# Tuning a minibinder against a small acid-soluble spore protein

The target is an alpha/beta-type small acid-soluble spore protein from Bacillota, a member of a family that protects DNA in dormant spores.

Target sequence: MARRSRRNRRTVVPQAEQVLDRYKYEVASELGLANQIQTGGWNNLTTREVGQIGGQMVKRMIQDAEQQLQGKKF

The site spans two helical stretches of the target, one including Ala16, Leu20 and Lys24, the other running from Thr47 to Gln70. Along the second, the target presents small Gly51, Gly54 and Gly55, hydrophobic Met57, Val58, Met61 and Ile62, and charged Lys59 and Glu66.

The starting binder has 81 residues and three helices: SVKISEKRFRKFAKKVEKYADIIGKKLLKLLEKYGKFKNITDKDLREFAREFAEEFRDEMPPTPELKEFLFLVFKNFFGVQ

In silico complex, binder last:
């Protein structure tokens, strides 16, 4: 049974949220946006820049899943 | 449940990747919403896949096969058993 603290039990496995946060920064860094996020947070980005990050993340998630499919049939 | 062949998986992958840049902000919001869930289950991931497919409905029909594709992608990413 996972421990509960106030409302910050966002995932039973904290790694999922941490993995997502790291993934976001890796993608943002590759797009040249990491400094803008660090200095002013996500509100420093335009809609287009946020979209670029989201789109690239999904592309990588699909590529990763495709590699798993090739390694062990669905 | 719906099973997807490897060939159909690649076909869906190409289509989703083609449109991901266009609606990427909405995709990021969905990713963040479900990344904050305290206990992600298969049912949560199927609902995520449904919402994701609706974002693409103008580009691709939200068929059961597309939703199964998205479910598998997100299950792989979040590591849900």
């Amino acid at each position: 049974m996972a421990r509960r603290s106030r409302r910050n039990r966002r995932t039973v496995v904290p790694q999922a949220e941490q993995v997502l946060d790291r993934y976001k920064y890796e993608v943002a860094s590759e797009l040249g946006l990491a400094n803008q996020i660090q200095t002013g947070g996500w509100n420093n980005l335009t809609t287009r820049e946020v979209g670029q990050i989201g789109g690239q993340m999904v592309k990588r998630m699909i590529q990763d899943a495709e590699q798993q499919l090739q390694g062990k049939k669905f | 449940s719906v099973k997807i062949s490897e060939k159909r998986f690649r076909k869906f992958a190409k289509k989703v990747e083609k449109y991901a840049d266009i609606i990427g902000k909405k995709l990021l919001k969905l990713l963040e919403k479900y990344g904050k869930f305290k206990n992600i289950t298969d049912k949560d991931l199927r609902e995520f896949a449904r919402e994701f497919a609706e974002e693409f409905r103008d580009e691709m029909p939200p068929t059961p096969e597309l939703k199964e594709f998205l479910f598998l992608v997100f299950k792989n990413f979040f590591g849900v058993q």

The structures and effects described here come from a prediction model, not from measurement, and may not reflect real binding. Each variant is compared with the parent sequence, the best design at that point. Residues belong to the binder unless assigned to the target.

## Leu31Gln and Lys38Gln

The predicted effect of Leu31Gln and Lys38Gln on binding is strongly negative. In helix 1, Leu31 rests against target Leu20, Met57 and Met61, while loop residue Lys38 has no stable contact. The model cannot place this variant reliably, plausibly because a polar amide suits that hydrophobic patch poorly. The starting design remains the parent sequence.

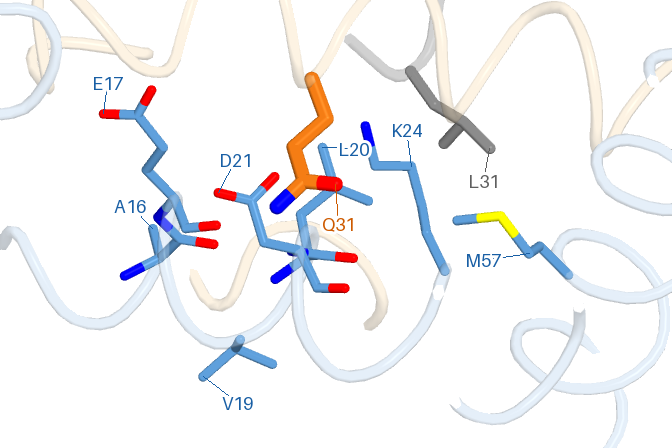
Leu31Gln overlaid on the parent pose near target Leu20 and Met57, with the old side chain gray, the new one orange and target residues blue. These views use one predicted model apiece and draw its polar contacts as dashes; only those that persist from model to model count as bonds in the text.

## Phe52His and Phe74Leu

Scoring Phe52His and Phe74Leu suggests poorer predicted binding. Phe52 in helix 2 contacts target Val58, and Phe74 in helix 3 contacts target Met61. With one made more polar and the other smaller, the pose becomes uncertain, perhaps through lost hydrophobic coverage. Neither substitution is kept.

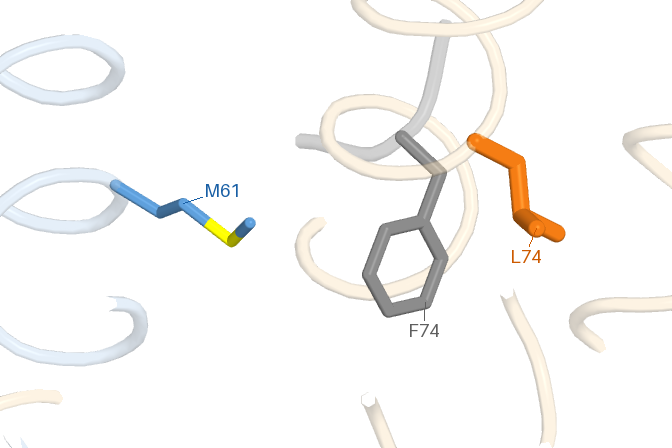
Phe74Leu beside target Met61.

## Ile40Leu and Phe48Leu

For Ile40Leu and Phe48Leu, the model expects binding to rise. Loop residue Ile40 has no consistent partner, whereas Leu40 grazes target Ala16. Position 48 in helix 2 makes no lasting contact with either side chain. These contacts do little to explain the gain, but both leucines enter the parent sequence.

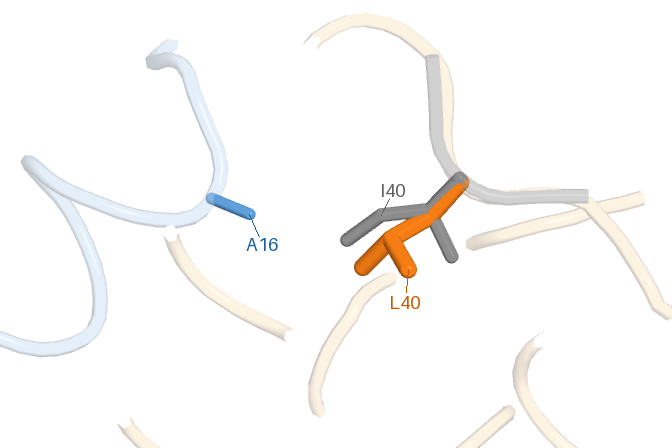
Ile40Leu beside target Ala16.

## Ala13Val and Asn76Gln

With Ala13Val and Asn76Gln, the binder is predicted to bind less tightly. Position 13 in helix 1 still brushes target Ile62, and position 76 in helix 3 still meets target Ala65 and Gln68. Elsewhere, Phe12 gains target Ile62, but Phe9 loses target Ala65 and Leu69, and Glu6 loses target Gln70. The added bulk may shift the start of helix 1. The pair is dropped.

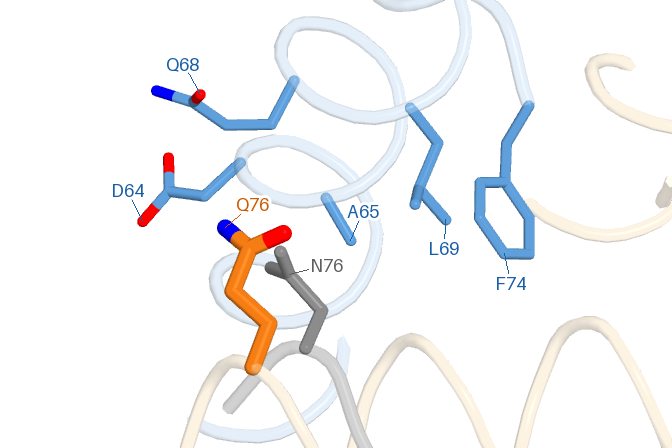
Asn76Gln near target Asp64, Ala65 and Gln68.

## Gly24Tyr and Val80Asp

The computed effect of Gly24Tyr and Val80Asp on binding is sharply negative. Gly24 in helix 1 lies lightly against target Gly51, Gly54 and Gly55, while Val80 in the tail has no regular contact. Facing glycines let helices approach closely, so a tyrosine ring probably cannot fit. No dependable pose emerges, and the parent sequence stands.

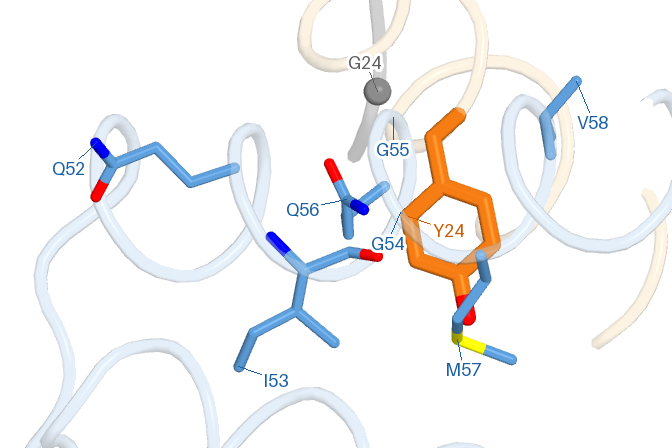
Gly24Tyr overlaid on the parent pose near target Gly54, Gly55 and Val58.

## Phe9Leu and Arg10Phe

Scoring Phe9Leu and Arg10Phe points to much poorer predicted binding. In helix 1, Phe9 spans target Ile62, Ala65, Glu66 and Leu69, and Arg10 forms a salt bridge with target Glu66. Leucine offers less surface and phenylalanine has no charge, so either loss could explain why the variant fails to dock convincingly. Both are discarded.

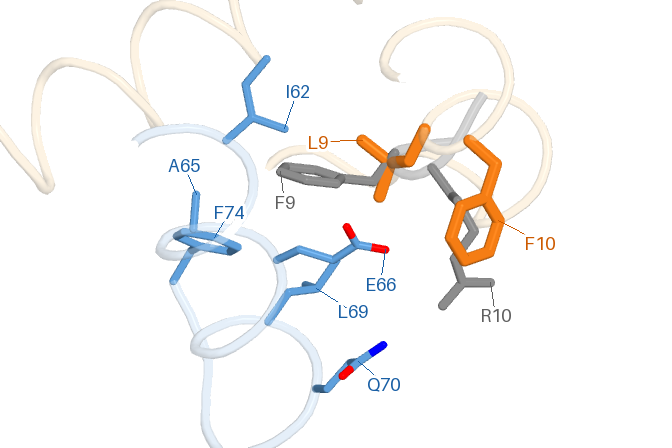
Phe9Leu and Arg10Phe overlaid on the parent pose near target Ile62, Ala65, Glu66 and Leu69.

## Gly24Ser and Leu28Tyr

For Gly24Ser and Leu28Tyr, the model expects binding to fall steeply. Leu28, one turn from Gly24, normally lies against target Lys24 and Met57. Both substitutions add volume and a hydroxyl near the target's glycine patch, which may crowd the helices apart. The pose is uncertain, and neither is retained.

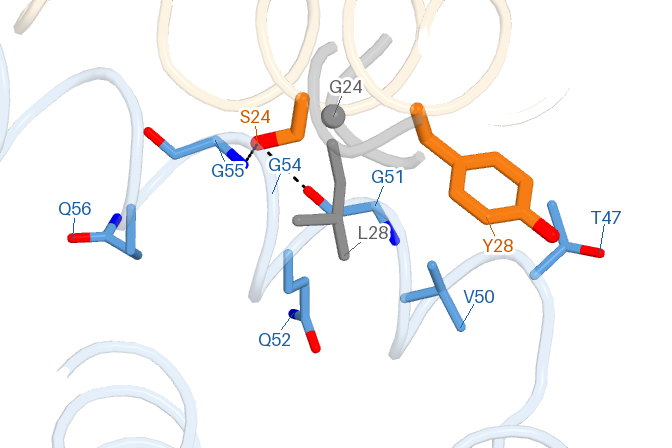
Gly24Ser and Leu28Tyr with target Val50, Gly51, Gly54 and Gly55.

## Arg10His and Ala13Leu

With Arg10His and Ala13Leu, the modelled binder appears to bind less tightly. The shorter, mostly neutral histidine loses the salt bridge to target Glu66. Leu13 reaches target Lys59 and Ile62, where alanine only skims the latter. Phe12 also gains target Ile62, and Glu17 pairs with target Lys59.

However, Phe9 again loses target Ala65 and Leu69, and Glu6 loses target Gln70. The new contacts seem not to repay those lost, and the parent sequence is unchanged.

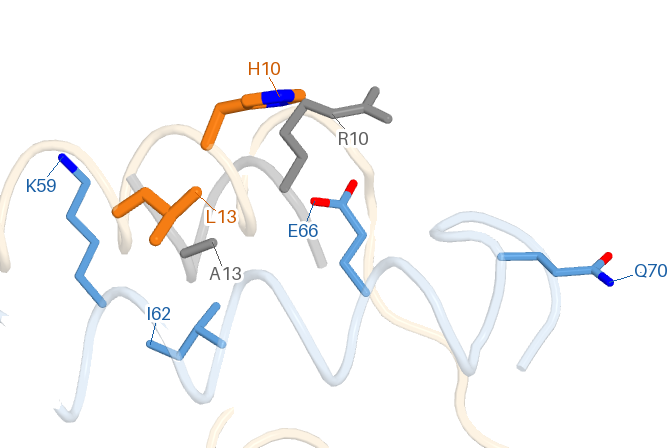
Arg10His and Ala13Leu with target Lys59, Ile62 and Glu66.

## Asp21Ser and Gly79Ile

The predicted effect of Asp21Ser and Gly79Ile on binding is roughly neutral. Position 21 in helix 1 trades a salt bridge with target Lys59 for faint contact with target Gly51 and Gly55, while tail position 79 stays unengaged. Arg10 adds packing against target Glu66, and Ala20 against target Val58. The bridge may be dispensable, or these gains may offset it. The pair is not adopted.

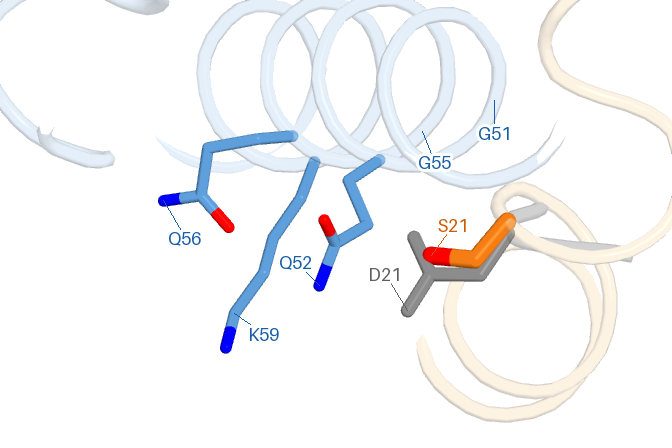
Asp21Ser near target Gly51, Gly55 and Lys59.

## Lys25Arg and Glu32Leu

Scoring Lys25Arg and Glu32Leu suggests weaker binding in the model. Both sit in helix 1. Arg25 keeps lysine's contact with target Val50 and adds target Thr47. Leu32 still meets target Leu20 but cannot reproduce glutamate's salt bridge to target Lys24, a plausible source of the decline. The parent sequence stays.

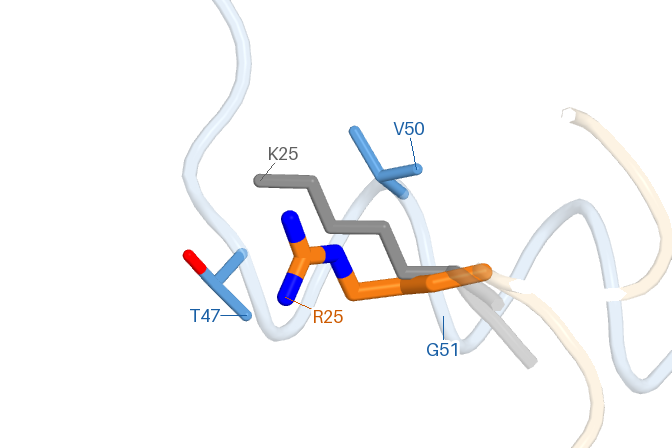
Lys25Arg beside target Thr47 and Val50.

## Gly24Asn and Leu27Met

For Gly24Asn and Leu27Met, the model expects a large fall in binding. Leu27 in helix 1 sits against target Val58 in the parent sequence, but the variant has no trustworthy placement. An amide wedged against the target's glycines is a likely cause, though methionine may contribute. Both are set aside.

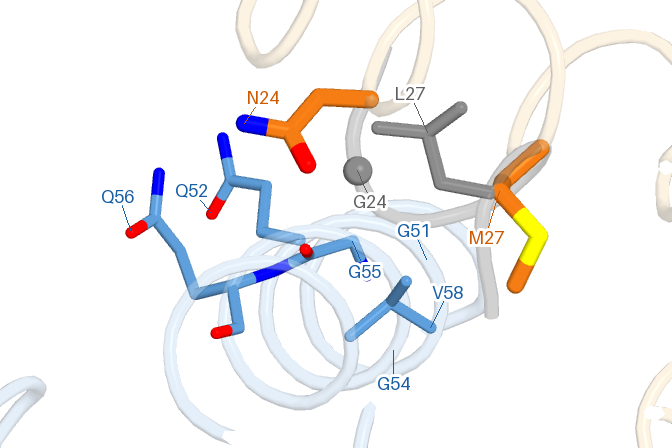
Gly24Asn and Leu27Met with target Gly54, Gly55 and Val58.

## Glu17Asp and Phe69Tyr

With Glu17Asp and Phe69Tyr, the binder is expected to hold the target less tightly. Position 17 in helix 1 still contacts target Lys59. In helix 3, Phe69 packs against target Ile62, which Tyr69 scarcely reaches, perhaps because its hydroxyl is awkward in hydrophobic surroundings. Glu6 also loses target Gln70, and Phe9 loses target Ala65. Neither substitution carries forward.

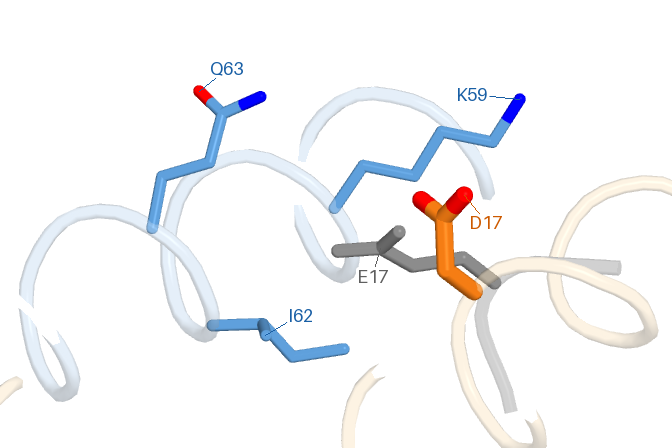
Glu17Asp near target Lys59, Ile62 and Gln63.

## Glu6Arg and Tyr19His

The modelled effect of Glu6Arg and Tyr19His on binding is about neutral. Early in helix 1, Glu6 contacts target Leu69 and Gln70, and arginine keeps only the latter. Position 19 has no steady partner either way, while Leu40 settles against target Ala16. The tolerated reversal suggests that charge matters little at position 6. The parent sequence is retained.

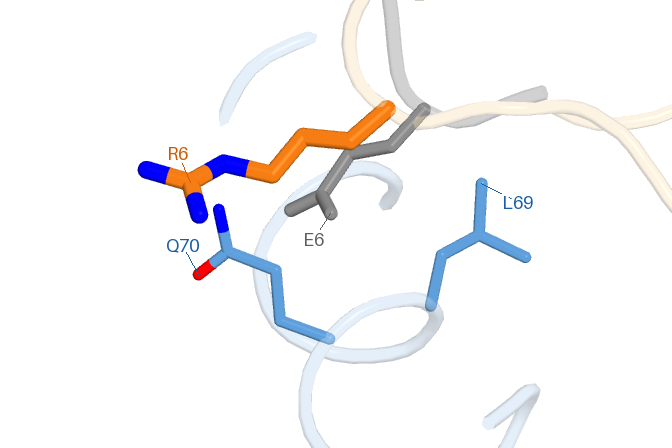
Glu6Arg beside target Leu69 and Gln70.

## Leu27Met and Gly35Leu

Scoring Leu27Met and Gly35Leu gives a prediction of poorer binding. Met27 preserves the contact with target Val58. Late in helix 1, Leu35 packs against target Ala16, Glu17 and Leu20, but glycine's backbone hydrogen bond to target Glu17 disappears. That loss, or methionine's flexibility, may outweigh the new packing, which includes Arg10 on target Glu66 and Ala20 on target Val58. The pair is dropped.

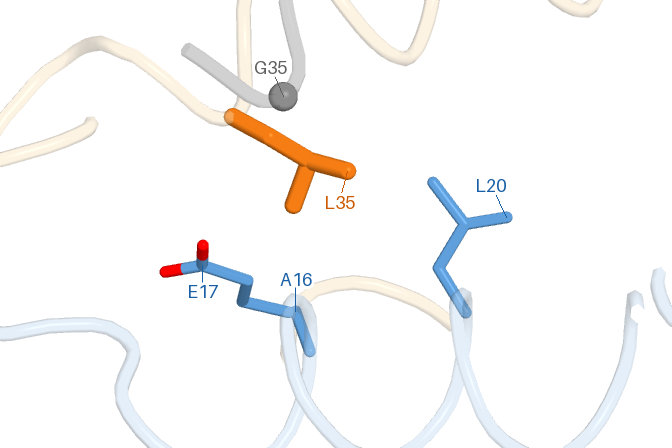
Gly35Leu with target Ala16, Glu17 and Leu20.

## Gly24Ser and Phe78Gln

For Gly24Ser and Phe78Gln, the model expects binding to drop sharply. Glutamine replaces a helix 3 ring that covers target Ala16, and serine again adds bulk opposite the target's glycines. As with the earlier Gly24 variants, no reliable pose is found, which implicates that position without isolating it. The parent sequence stands.

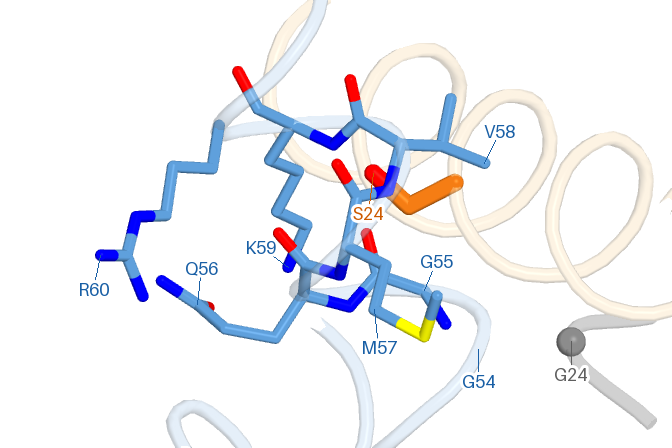
Gly24Ser overlaid on the parent pose near target Gly54, Gly55 and Val58.

## Leu31Pro and Phe77Leu

With Leu31Pro and Phe77Leu, the binder is predicted to bind far less tightly. Leu31 and helix 3 residue Phe77 share target Leu20 and Met61, and Phe77 also reaches target Val19 and Tyr23. Proline probably distorts helix 1, while leucine offers less surface than the ring. The model cannot settle on a complex, and both are rejected.

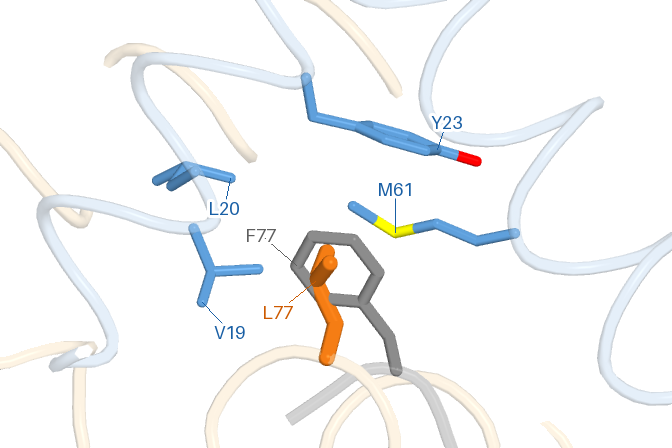
Phe77Leu overlaid on the parent pose near target Val19, Leu20, Tyr23 and Met61.

## Glu6Ile and Gly35Ala

The predicted effect of Glu6Ile and Gly35Ala on binding is positive. Ile6 maintains the contacts with target Leu69 and Gln70 using a nonpolar side chain, and Arg10 adds packing against target Glu66. Ala35 gains target Ala16 and Leu20 and, unlike leucine, keeps the backbone hydrogen bond to target Glu17. A methyl group may be just enough to fill this space, though either substitution could drive the gain. Both join the parent sequence.

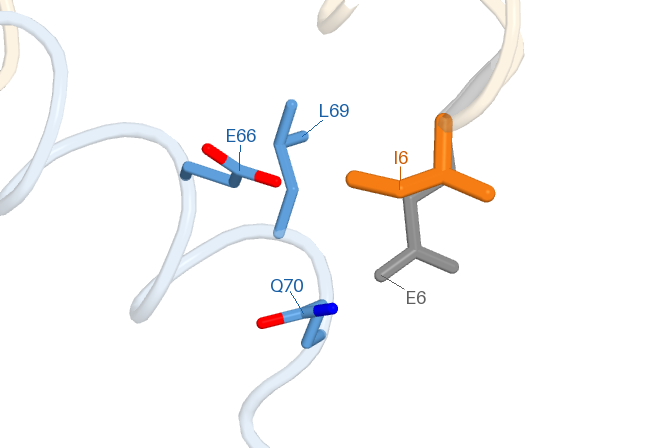
Glu6Ile near target Glu66, Leu69 and Gln70.

## Arg10His and Val73Trp

Scoring Arg10His and Val73Trp suggests far poorer computed binding. His10 loses the salt bridge and only grazes target Glu66. In helix 3, Val73 nestles among target Met61, Ile62 and Ala65, whereas tryptophan keeps just the methionine and hydrogen bonds to target Asp64.

The large ring may displace the binder, since Asp21, Lys25 and Leu31 lose target Lys59, Val50 and Met61, respectively. New contacts from Val16, Leu28 and Phe69 apparently do not compensate, and the variant is discarded.

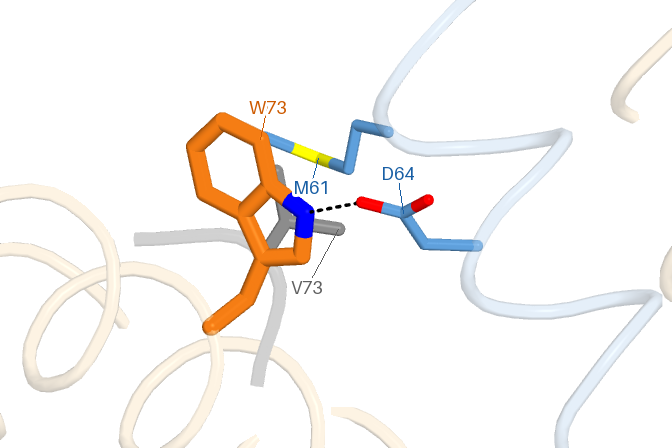
Val73Trp near target Met61 and Asp64, with the parent binder overlaid on the new pose.

## Lys25Glu and Leu70Phe

For Lys25Glu and Leu70Phe, the model expects binding to rise. Position 25 still contacts target Val50, position 70 in helix 3 remains without a steady partner, and Val73 loses target Ala65, so the contacts leave the gain unexplained. Glutamate might suit the positively charged target, or phenylalanine might firm up the binder's fold. Both are kept.

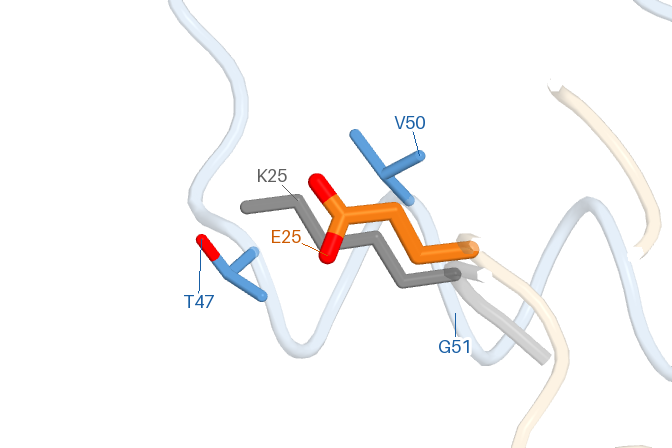
Lys25Glu near target Thr47, Val50 and Gly51.

## The resulting design

The best design combines Glu6Ile, Lys25Glu, Gly35Ala, Ile40Leu, Phe48Leu and Leu70Phe. Its predicted binding is far better than that of the starting design, and its interface is modelled with confidence.

Final sequence: SVKISIKRFRKFAKKVEKYADIIGEKLLKLLEKYAKFKNLTDKDLRELAREFAEEFRDEMPPTPELKEFFFLVFKNFFGVQ

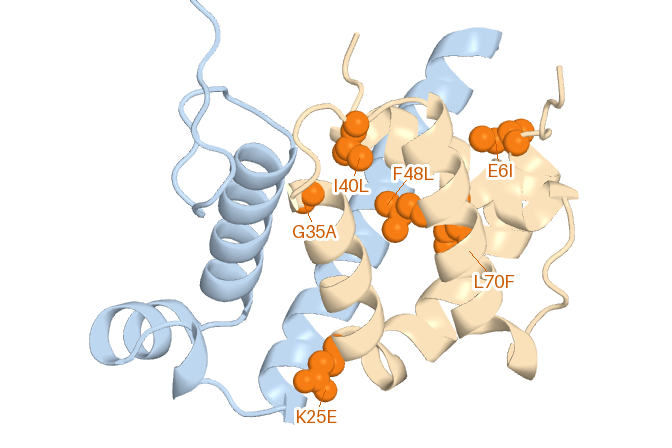
The final complex, with the target pale blue, the binder pale orange and side chains that differ from the start as orange spheres.

## What this target wants from a binder

Because the substitutions come in pairs, preferences at single positions are inferences. The predictions favor a broad hydrophobic face, with aromatic Phe9 and Phe69 around target Ile62, Leu27 and Phe52 on target Val58, and Leu28, Leu31, Phe74 and Phe77 across target Leu20, Met57 and Met61. Beside that face, they favor salt bridges from Arg10 to target Glu66 and from Glu32 to target Lys24.

Where space is tight, they favor compact residues: glycine at 24, alanine at 35 and valine at 73. Positions 6 and 21 appear more permissive. Ile6, Glu25, Leu40, Leu48 and Phe70 accompany predicted gains with little change in their own contacts.

The predictions argue against any side chain opposite the target's glycine patch at position 24, polar or smaller replacements on the hydrophobic face, proline within helix 1, and bulk that gains local contacts by disturbing established ones.